# A helical minibinder against a Kocuria polyketide cyclase

A phenylalanine on a β-strand marks this site on a polyketide cyclase from Kocuria. Tyrosines, methionines and acidic residues on the surrounding strands, loops and helices complete the surface facing a 68-residue minibinder.

Target sequence: MSVVDVQKNLDVAQLTLVAELDAPVTTAWNLYANQQFVEKWWGPPRYPATFTNHDLTPGATVNYFMTGPDGEKYHGLWQVQEVTPEREIHFTDRFADSHGQVDAALPASDVVVAFEALDGNRSRITTVTTITSREDLEEVLKMGAEEGTVQAMNQMDALLESAA

Starting binder: SEEERTFRRAAIRVLYRAMYQGASILELFREISQDPELSPDQKTRLKKIVLRYLNLDGGAARELERAR

Predicted complex (target, then binder):
């Protein structure tokens, strides 16, 4: 998997990441659509994700938590908006408590993931993340969101290698 | 308001410290307590968010118990 483009559009509080895989689009799709796969890469390194449900249907809420090295749990959820198999997933990612409650004062991310088949049994993933505001995006970038993206991609690569 | 923006920036910092940099509960509480931009009420609220919304309950309880 290689990053072919990164765009930061501060005026609309957006990050766009374009990655290309030496794998078919069905494999790229399964990074999100296969619960066992998403559990291995969604959390930061050594923070494995557990999805308590993984219902990728429009209008569903997907609940998850990440478990830290000391057993601490970080709950989150996806509010699923649109799903077109092997083409697109659109969801809002939010922080949650253990009862699935969210706080509007905490940041949220609007995420559109697009999947494309390419020639030669390859595929492309385009991820567009929109943050609440320009100021919030600027803070996220200061805290190393680009490094977090690299970590997620390395975990996806390790997963794809072990599955092959 | 400026107060709301200050709180949101601090919340972003805490969340990313935990998620990307592996900050412990003790480190997070220390950083919140020492943040010069936060009011006392904002510090209290953010610590509650760490315990409740980031679900550090098990880890937080053990850290606080060790510190006693």
């Amino acid at each position: 998997m290689s990053v072919v483009d990164v765009q930061k559009n501060l005026d609309v509080a957006q990050l766009t990441l374009v990655a290309e895989l030496d794998a078919p689009v069905t494999t790229a799709w399964n990074l999100y659509a296969n619960q066992q796969f998403v559990e291995k890469w969604w959390g930061p390194p050594r923070y494995p994700a557990t999805f308590t449900n993984h219902d990728l249907t429009p209008g569903a809420t997907v609940n998850y938590f990440m478990t830290g090295p000391d057993g601490e749990k970080y709950h989150g959820l996806w509010q699923v908006q649109e799903v077109t198999p092997e083409r697109e997933i659109h969801f809002t990612d939010r922080f949650a408590d253990s009862h699935g409650q969210v706080d509007a004062a905490l940041p949220a991310s609007d995420v559109v993931v697009a999947f494309e088949a390419l020639d030669g049994n390859r595929s492309r993933i385009t991820t567009v993340t929109t943050i609440t505001s320009r100021e919030d995006l600027e803070e996220v970038l200061k805290m190393g969101a680009e490094e977090g993206t690299v970590q997620a991609m390395n975990q996806m690569d390790a997963l794809l290698e072990s599955a092959a | 308001s400026e107060e709301e923006r200050t709180f949101r920036r601090a919340a972003i910092r805490v969340l990313y410290r935990a998620m990307y940099q592996g900050a412990s509960i003790l480190e997070l509480f220390r950083e919140i307590s020492q943040d010069p931009e936060l009011s006392p009420d904002q510090k209290t609220r953010l610590k509650k968010i760490v315990l409740r919304y980031l679900n550090l309950d098990g880890g937080a309880a053990r850290e606080l118990e060790r510190a006693r």

All complexes here are computer models, and the binding outcomes drawn from them are predicted, not measured.

At the start, the binder's first helix runs past target F95, P107 and the helical stretch from E135 to M143. Its third helix meets target Y74 and the loop from A96 to L106. Every substitution is in the binder, and each variant is made from, and compared with, the best design so far.

## R13I/L15I/G59M

R13I/L15I/G59M comes out behind in the prediction, with no reliable binding pose. In the starting design, binder R13 forms a salt bridge with target E139 and lies against M143, while binder L15 rests on target F95 and P107. Isoleucine cannot keep the salt bridge, and its branch near the backbone may fit poorly at 15. Position 59 had no stable contact.

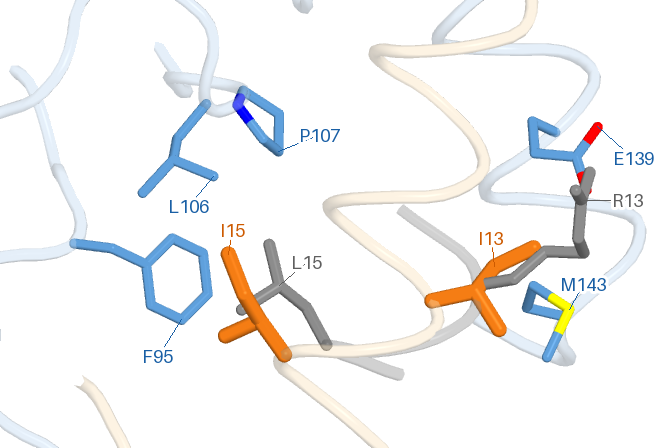
L15I and R13I, overlaid on the earlier pose near target F95, P107, E139 and M143, with old side chains gray, new ones orange and target residues blue. Each close-up shows one of several predicted models, with close polar atoms joined by dashes; some don't hold up in repeat predictions, and the text doesn't count them.

## I49H/L56Y

With I49H/L56Y, the prediction is essentially level. Binder H49 trades packing on target L106 for a hydrogen bond to D103, and Y56 reaches target D70 and E72. Binder R45, however, loses its salt bridge to D103. Gains and losses may cancel, and the starting design stays.

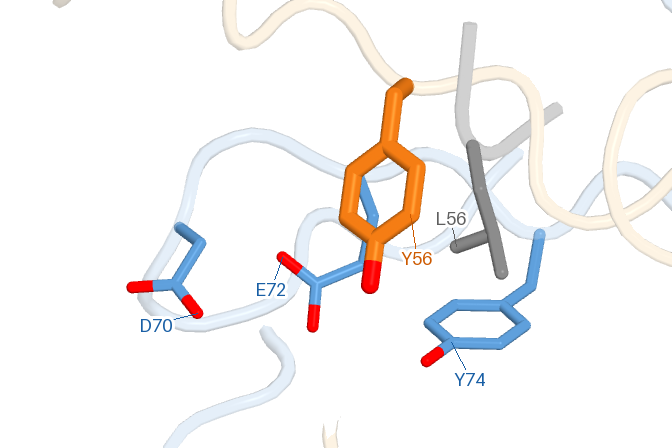
L56Y beside target D70, E72 and Y74.

## A18G/M19I

A18G/M19I comes out ahead in the prediction and is carried forward. Binder M19 lay against target F95; I19 touches both F95 and Y74, and its backbone hydrogen-bonds to Y47. Binder Y20 also gains target M66. A compact hydrophobic side chain beside a glycine plausibly lets the first helix settle among these rings, though the two effects cannot be separated.

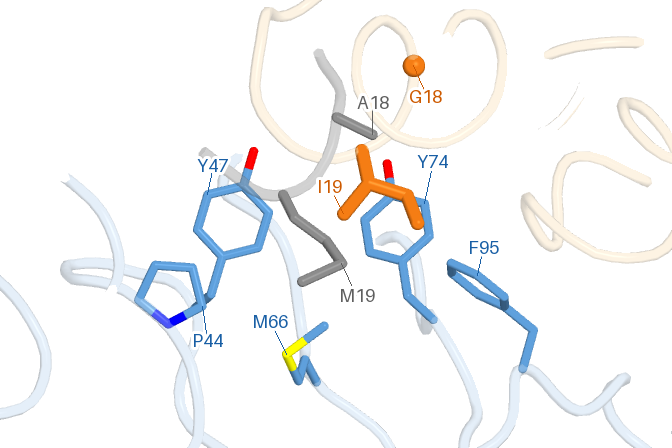
M19I and A18G with target Y47, M66, Y74 and F95.

## F7L/L54M

F7L/L54M falls far behind in the prediction, and its placement on the target is uncertain. Binder F7 had covered target A105, and L54 had leaned on target Y74. Both replacements remain hydrophobic, so the loss may reflect shape: a flat ring is removed at one position and a flexible chain introduced at the other.

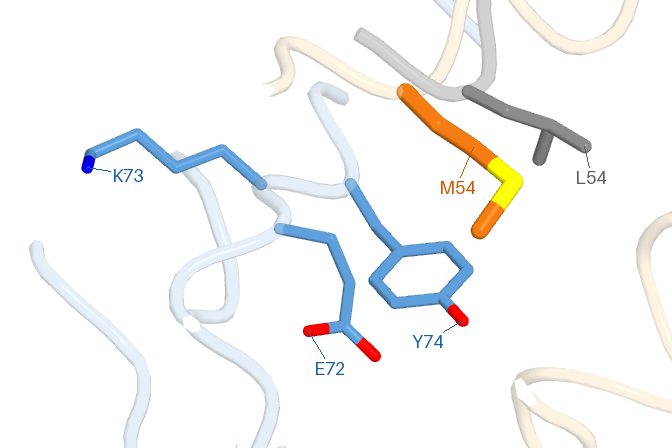
L54M near target E72, K73 and Y74.

## R8W/I12R/R45F

The prediction puts R8W/I12R/R45F far behind, without a trustworthy pose. The substitutions remove salt bridges from binder R8 to target D136 and from binder R45 to target D103. They also put a charge where binder I12 sat against target P107 and V140. Any of these changes could be responsible.

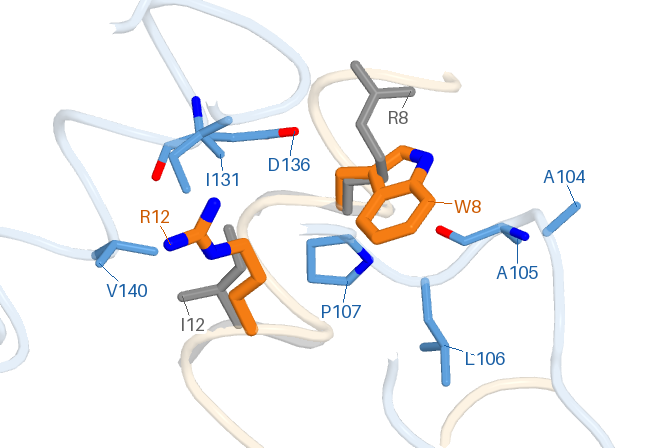
R8W and I12R, overlaid on the earlier pose near target P107, D136 and V140.

## I12V/I19V

I12V/I19V comes out far behind in the prediction, and no dependable pose emerges. Binder I12 had fitted among target P107, D136, E139 and V140, and I19 against target Y74 and F95. Valine is only one carbon smaller, which suggests that at least one of these positions needs isoleucine's full reach.

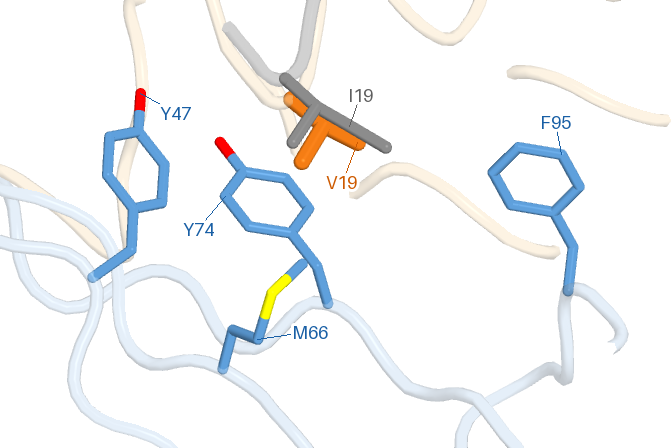
I19V, overlaid on the earlier pose among target Y47, M66, Y74 and F95.

## Y16F/N55R

For Y16F/N55R, the predicted result is a step behind, with the pose in doubt. Binder Y16 had lain on target V140 and M143, packing that phenylalanine could in principle keep. Binder N55 had no consistent partner in this design. The contacts do not explain the loss.

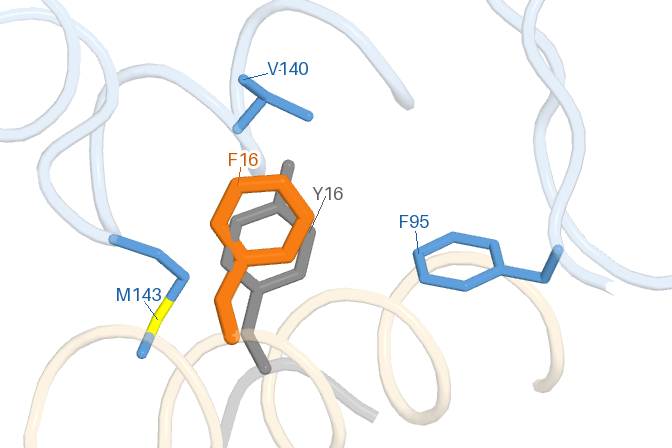
Y16F beside target F95, V140 and M143.

## G18M/I19M

G18M/I19M comes out behind in the prediction. Binder M18 presses on target Y74, which glycine only grazed. M19 still touches Y74 and F95, but the backbone hydrogen bond to target Y47 disappears. The longer side chains may shift the helix, a cost that a new hydrogen bond from binder N55 to target S98 apparently does not offset.

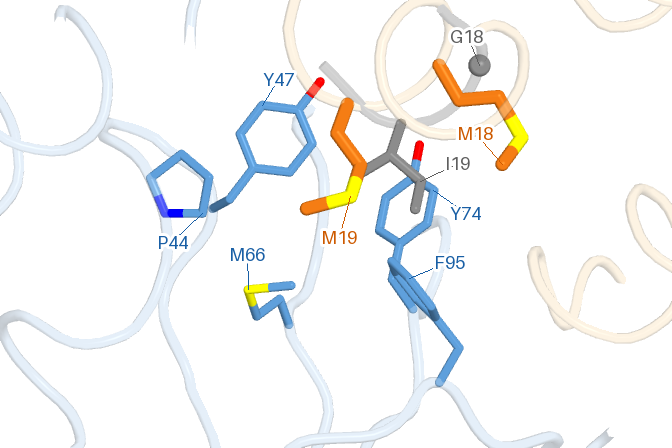
I19M and G18M with target Y47, M66, Y74 and F95.

## E31Q/R52N/Y53V

E31Q/R52N/Y53V moves ahead in the prediction and becomes the best design so far. Binder N52 gives up arginine's salt bridge to target D97, while Q31 stays clear of the target. Binder Y53 had stretched toward target A96, D97 and L106; V53 instead nestles against Y74 and F95 and makes backbone-to-backbone hydrogen bonding with H75. The smaller side chain probably lets the binder approach this strand.

The first helix adjusts too. Binder I19 adds contacts with target P44 and M66, and the backbone bond to target Y47 passes from I19 to G18.

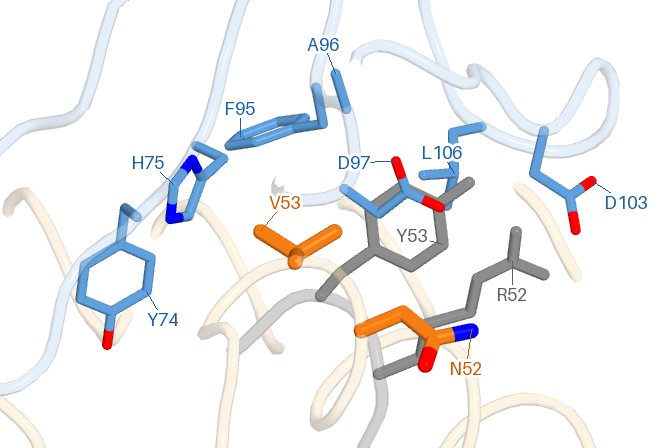
Y53V and R52N with target Y74, H75, F95, A96 and D97.

## D41A/N55G

D41A/N55G comes out ahead in the prediction and is kept. Binder N55 had by now settled against target H75 and S98, hydrogen-bonding to the latter, whereas G55 scarcely reaches either. Position 41 has no lasting contact before or after. Contacts do not account for the gain; glycine may ease the turn after the third helix, or alanine may stabilize that helix.

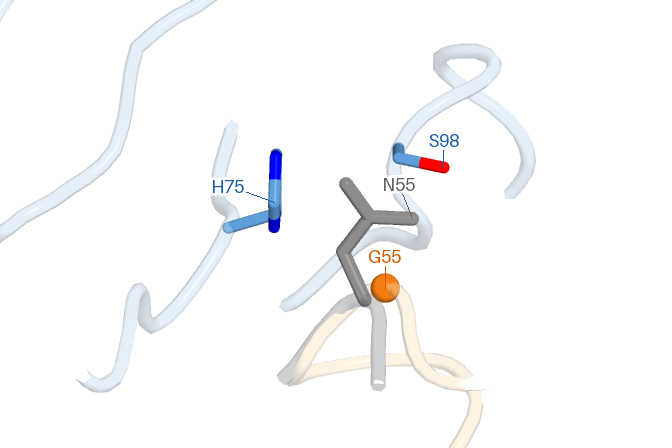
N55G near target H75 and S98.

## R45S/V53I/G55P

R45S/V53I/G55P lands far behind in the prediction. Binder S45 loses the salt bridge to target D103. I53 still touches target Y74 and F95, but the backbone bonding to H75 is gone. Isoleucine's extra bulk or proline's rigidity at 55 may pull this segment out of register with the target strand.

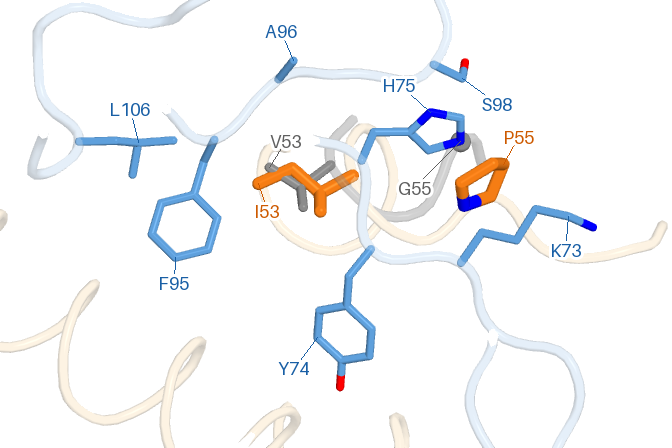
V53I and G55P with target Y74, H75, F95 and S98.

## I12K/G22I

In the prediction, I12K/G22I trails by a wide margin and has no convincing pose. Although target D136 and E139 are nearby, lysine may be a poor substitute for binder I12 against nonpolar P107 and V140. Isoleucine at 22 also adds bulk to a binder loop that just brushed target Y47, so the cause remains open.

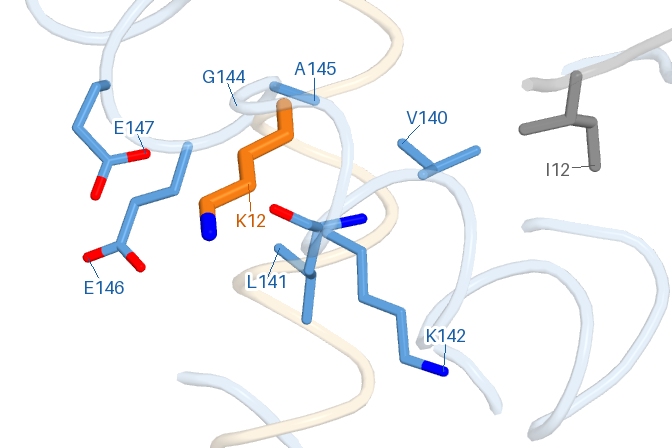
I12K, overlaid on the earlier pose near target V140, L141 and K142.

## R8K/G18Y

R8K/G18Y comes out behind in the prediction. Binder K8 keeps the positive charge but loses arginine's salt bridge to target D136. Y18 gains packing on target Y47, E72 and Y74 and a hydrogen bond to E72, yet binder I19 leaves target F95 and Y20 leaves P44. The new ring seems to gain its contacts at its neighbors' expense.

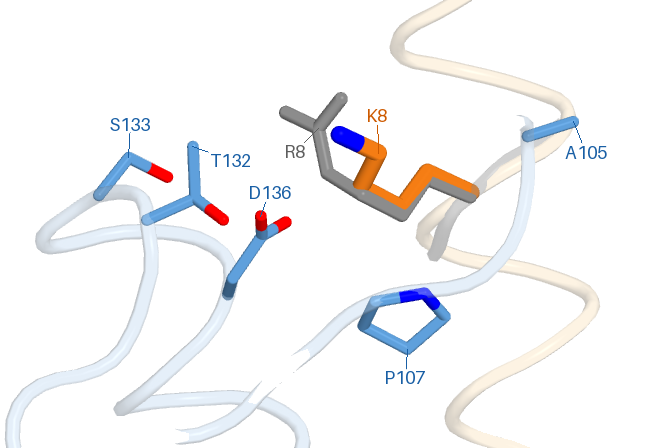
R8K with target P107, T132 and D136.

## G18A/I19M

G18A/I19M, which restores the starting pair, ends up far behind in the prediction. Binder A18 retains the backbone bond to target Y47 and touches Y74. M19, however, lacks isoleucine's contacts with target P44 and M66, and binder Y20 loses G144, A145 and G148. The glycine–isoleucine pair appears to seat this whole end of the helix.

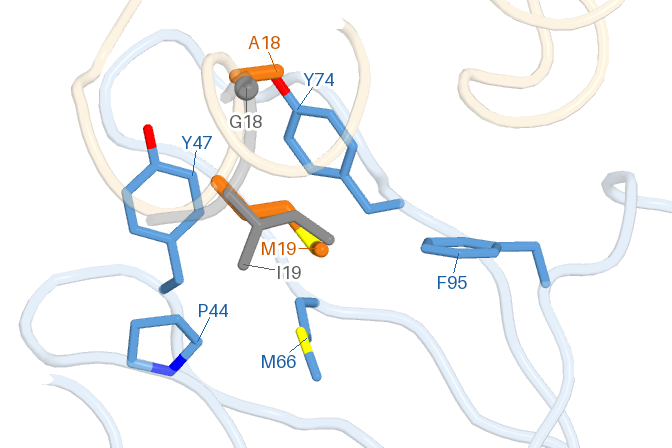
I19M and G18A among target P44, Y47, M66, Y74 and F95.

## I49A/L51A

The prediction places I49A/L51A ahead, and both substitutions are retained. Binder A49 keeps contact with target L106 but no longer touches D103; position 51 has no regular partner either way. Elsewhere, binder R9 gains a salt bridge to target D136, and I25 meets target E72. Trimming these side chains may allow a small, favorable repositioning.

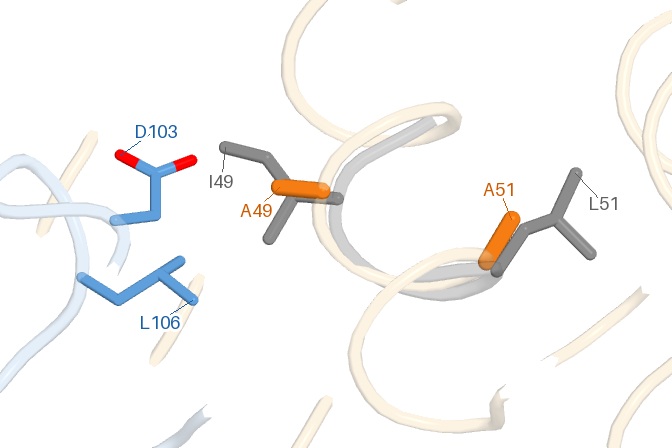
I49A and L51A with target D103 and L106.

## T44E/K48R

T44E/K48R comes out about even in the prediction and is not adopted. Both positions lie on the binder's third helix, and neither engages the target before or after. The added negative charge and the exchange of basic residues thus have no evident partner there.

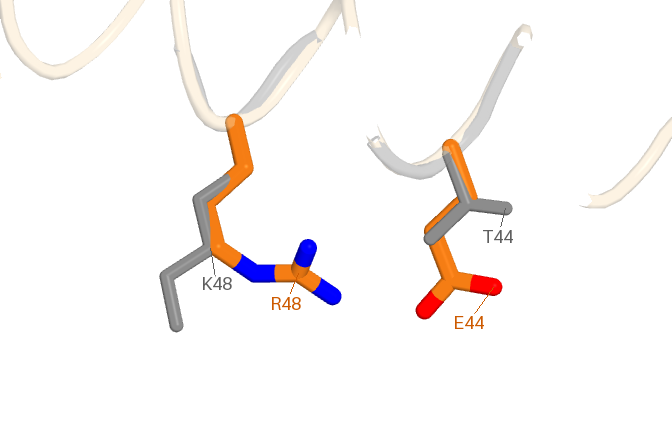
T44E and K48R, with no target residue close enough to draw.

## E27D/T44E

E27D/T44E leaves the prediction much as it was, so the best design so far stands. Shortening an acidic side chain on the binder's second helix creates no stable target contact, and E44 again makes none.

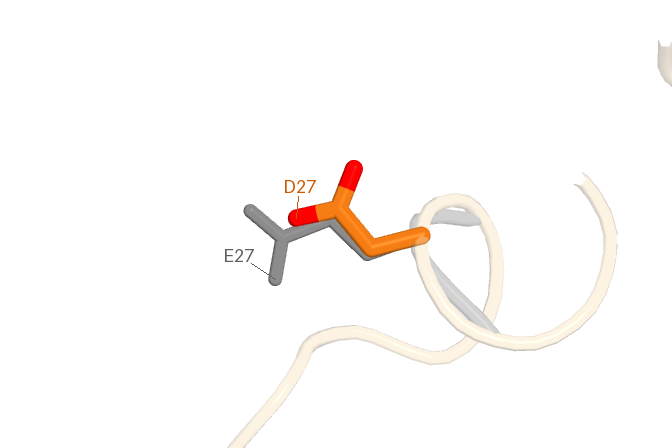
E27D, with no target residue close enough to draw.

## What the target asks of a binder

The best design overall carries A18G/M19I/E31Q/D41A/I49A/L51A/R52N/Y53V/N55G. It comes out far ahead of the start in the prediction, and its interface is modeled with confidence.

Final binder: SEEERTFRRAAIRVLYRGIYQGASILELFRQISQDPELSPAQKTRLKKAVANVLGLDGGAARELERAR

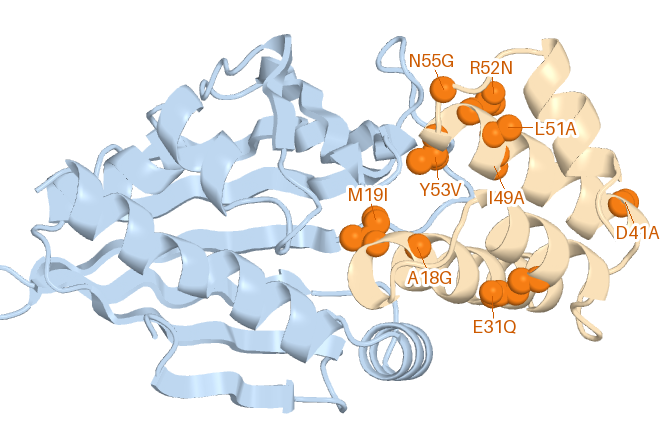
The final complex, with the target pale blue, the binder pale orange and side chains that differ from the start as orange spheres.

The predictions favor closely fitted hydrophobic packing around target F95 and Y74, supplied by binder L15, Y16, I19, V53 and L54. Isoleucine at 19 does best beside glycine at 18, whose backbone bonds to target Y47. Valine at 53, with glycine at 55, accommodates backbone bonding to target H75, and alanine at 49 suffices against target L106.

Along the first helix, the favored design keeps F7 on target A105, I12 against P107 and V140, and Y20 over P44, G144, A145 and G148. Binder arginines meet the target's acids: R8 and R9 pair with D136, R13 with E139, and R45 with D103.

Because substitutions were made in groups, the cautions apply to combinations. The predictions disfavor those that shrink or charge position 12, enlarge 18, replace I19, crowd or stiffen the segment at 53 and 55, or replace arginine at 8, 13 or 45. Extra contacts alone bring no dependable gain, and the models favor small side chains where the binder's backbone approaches the target.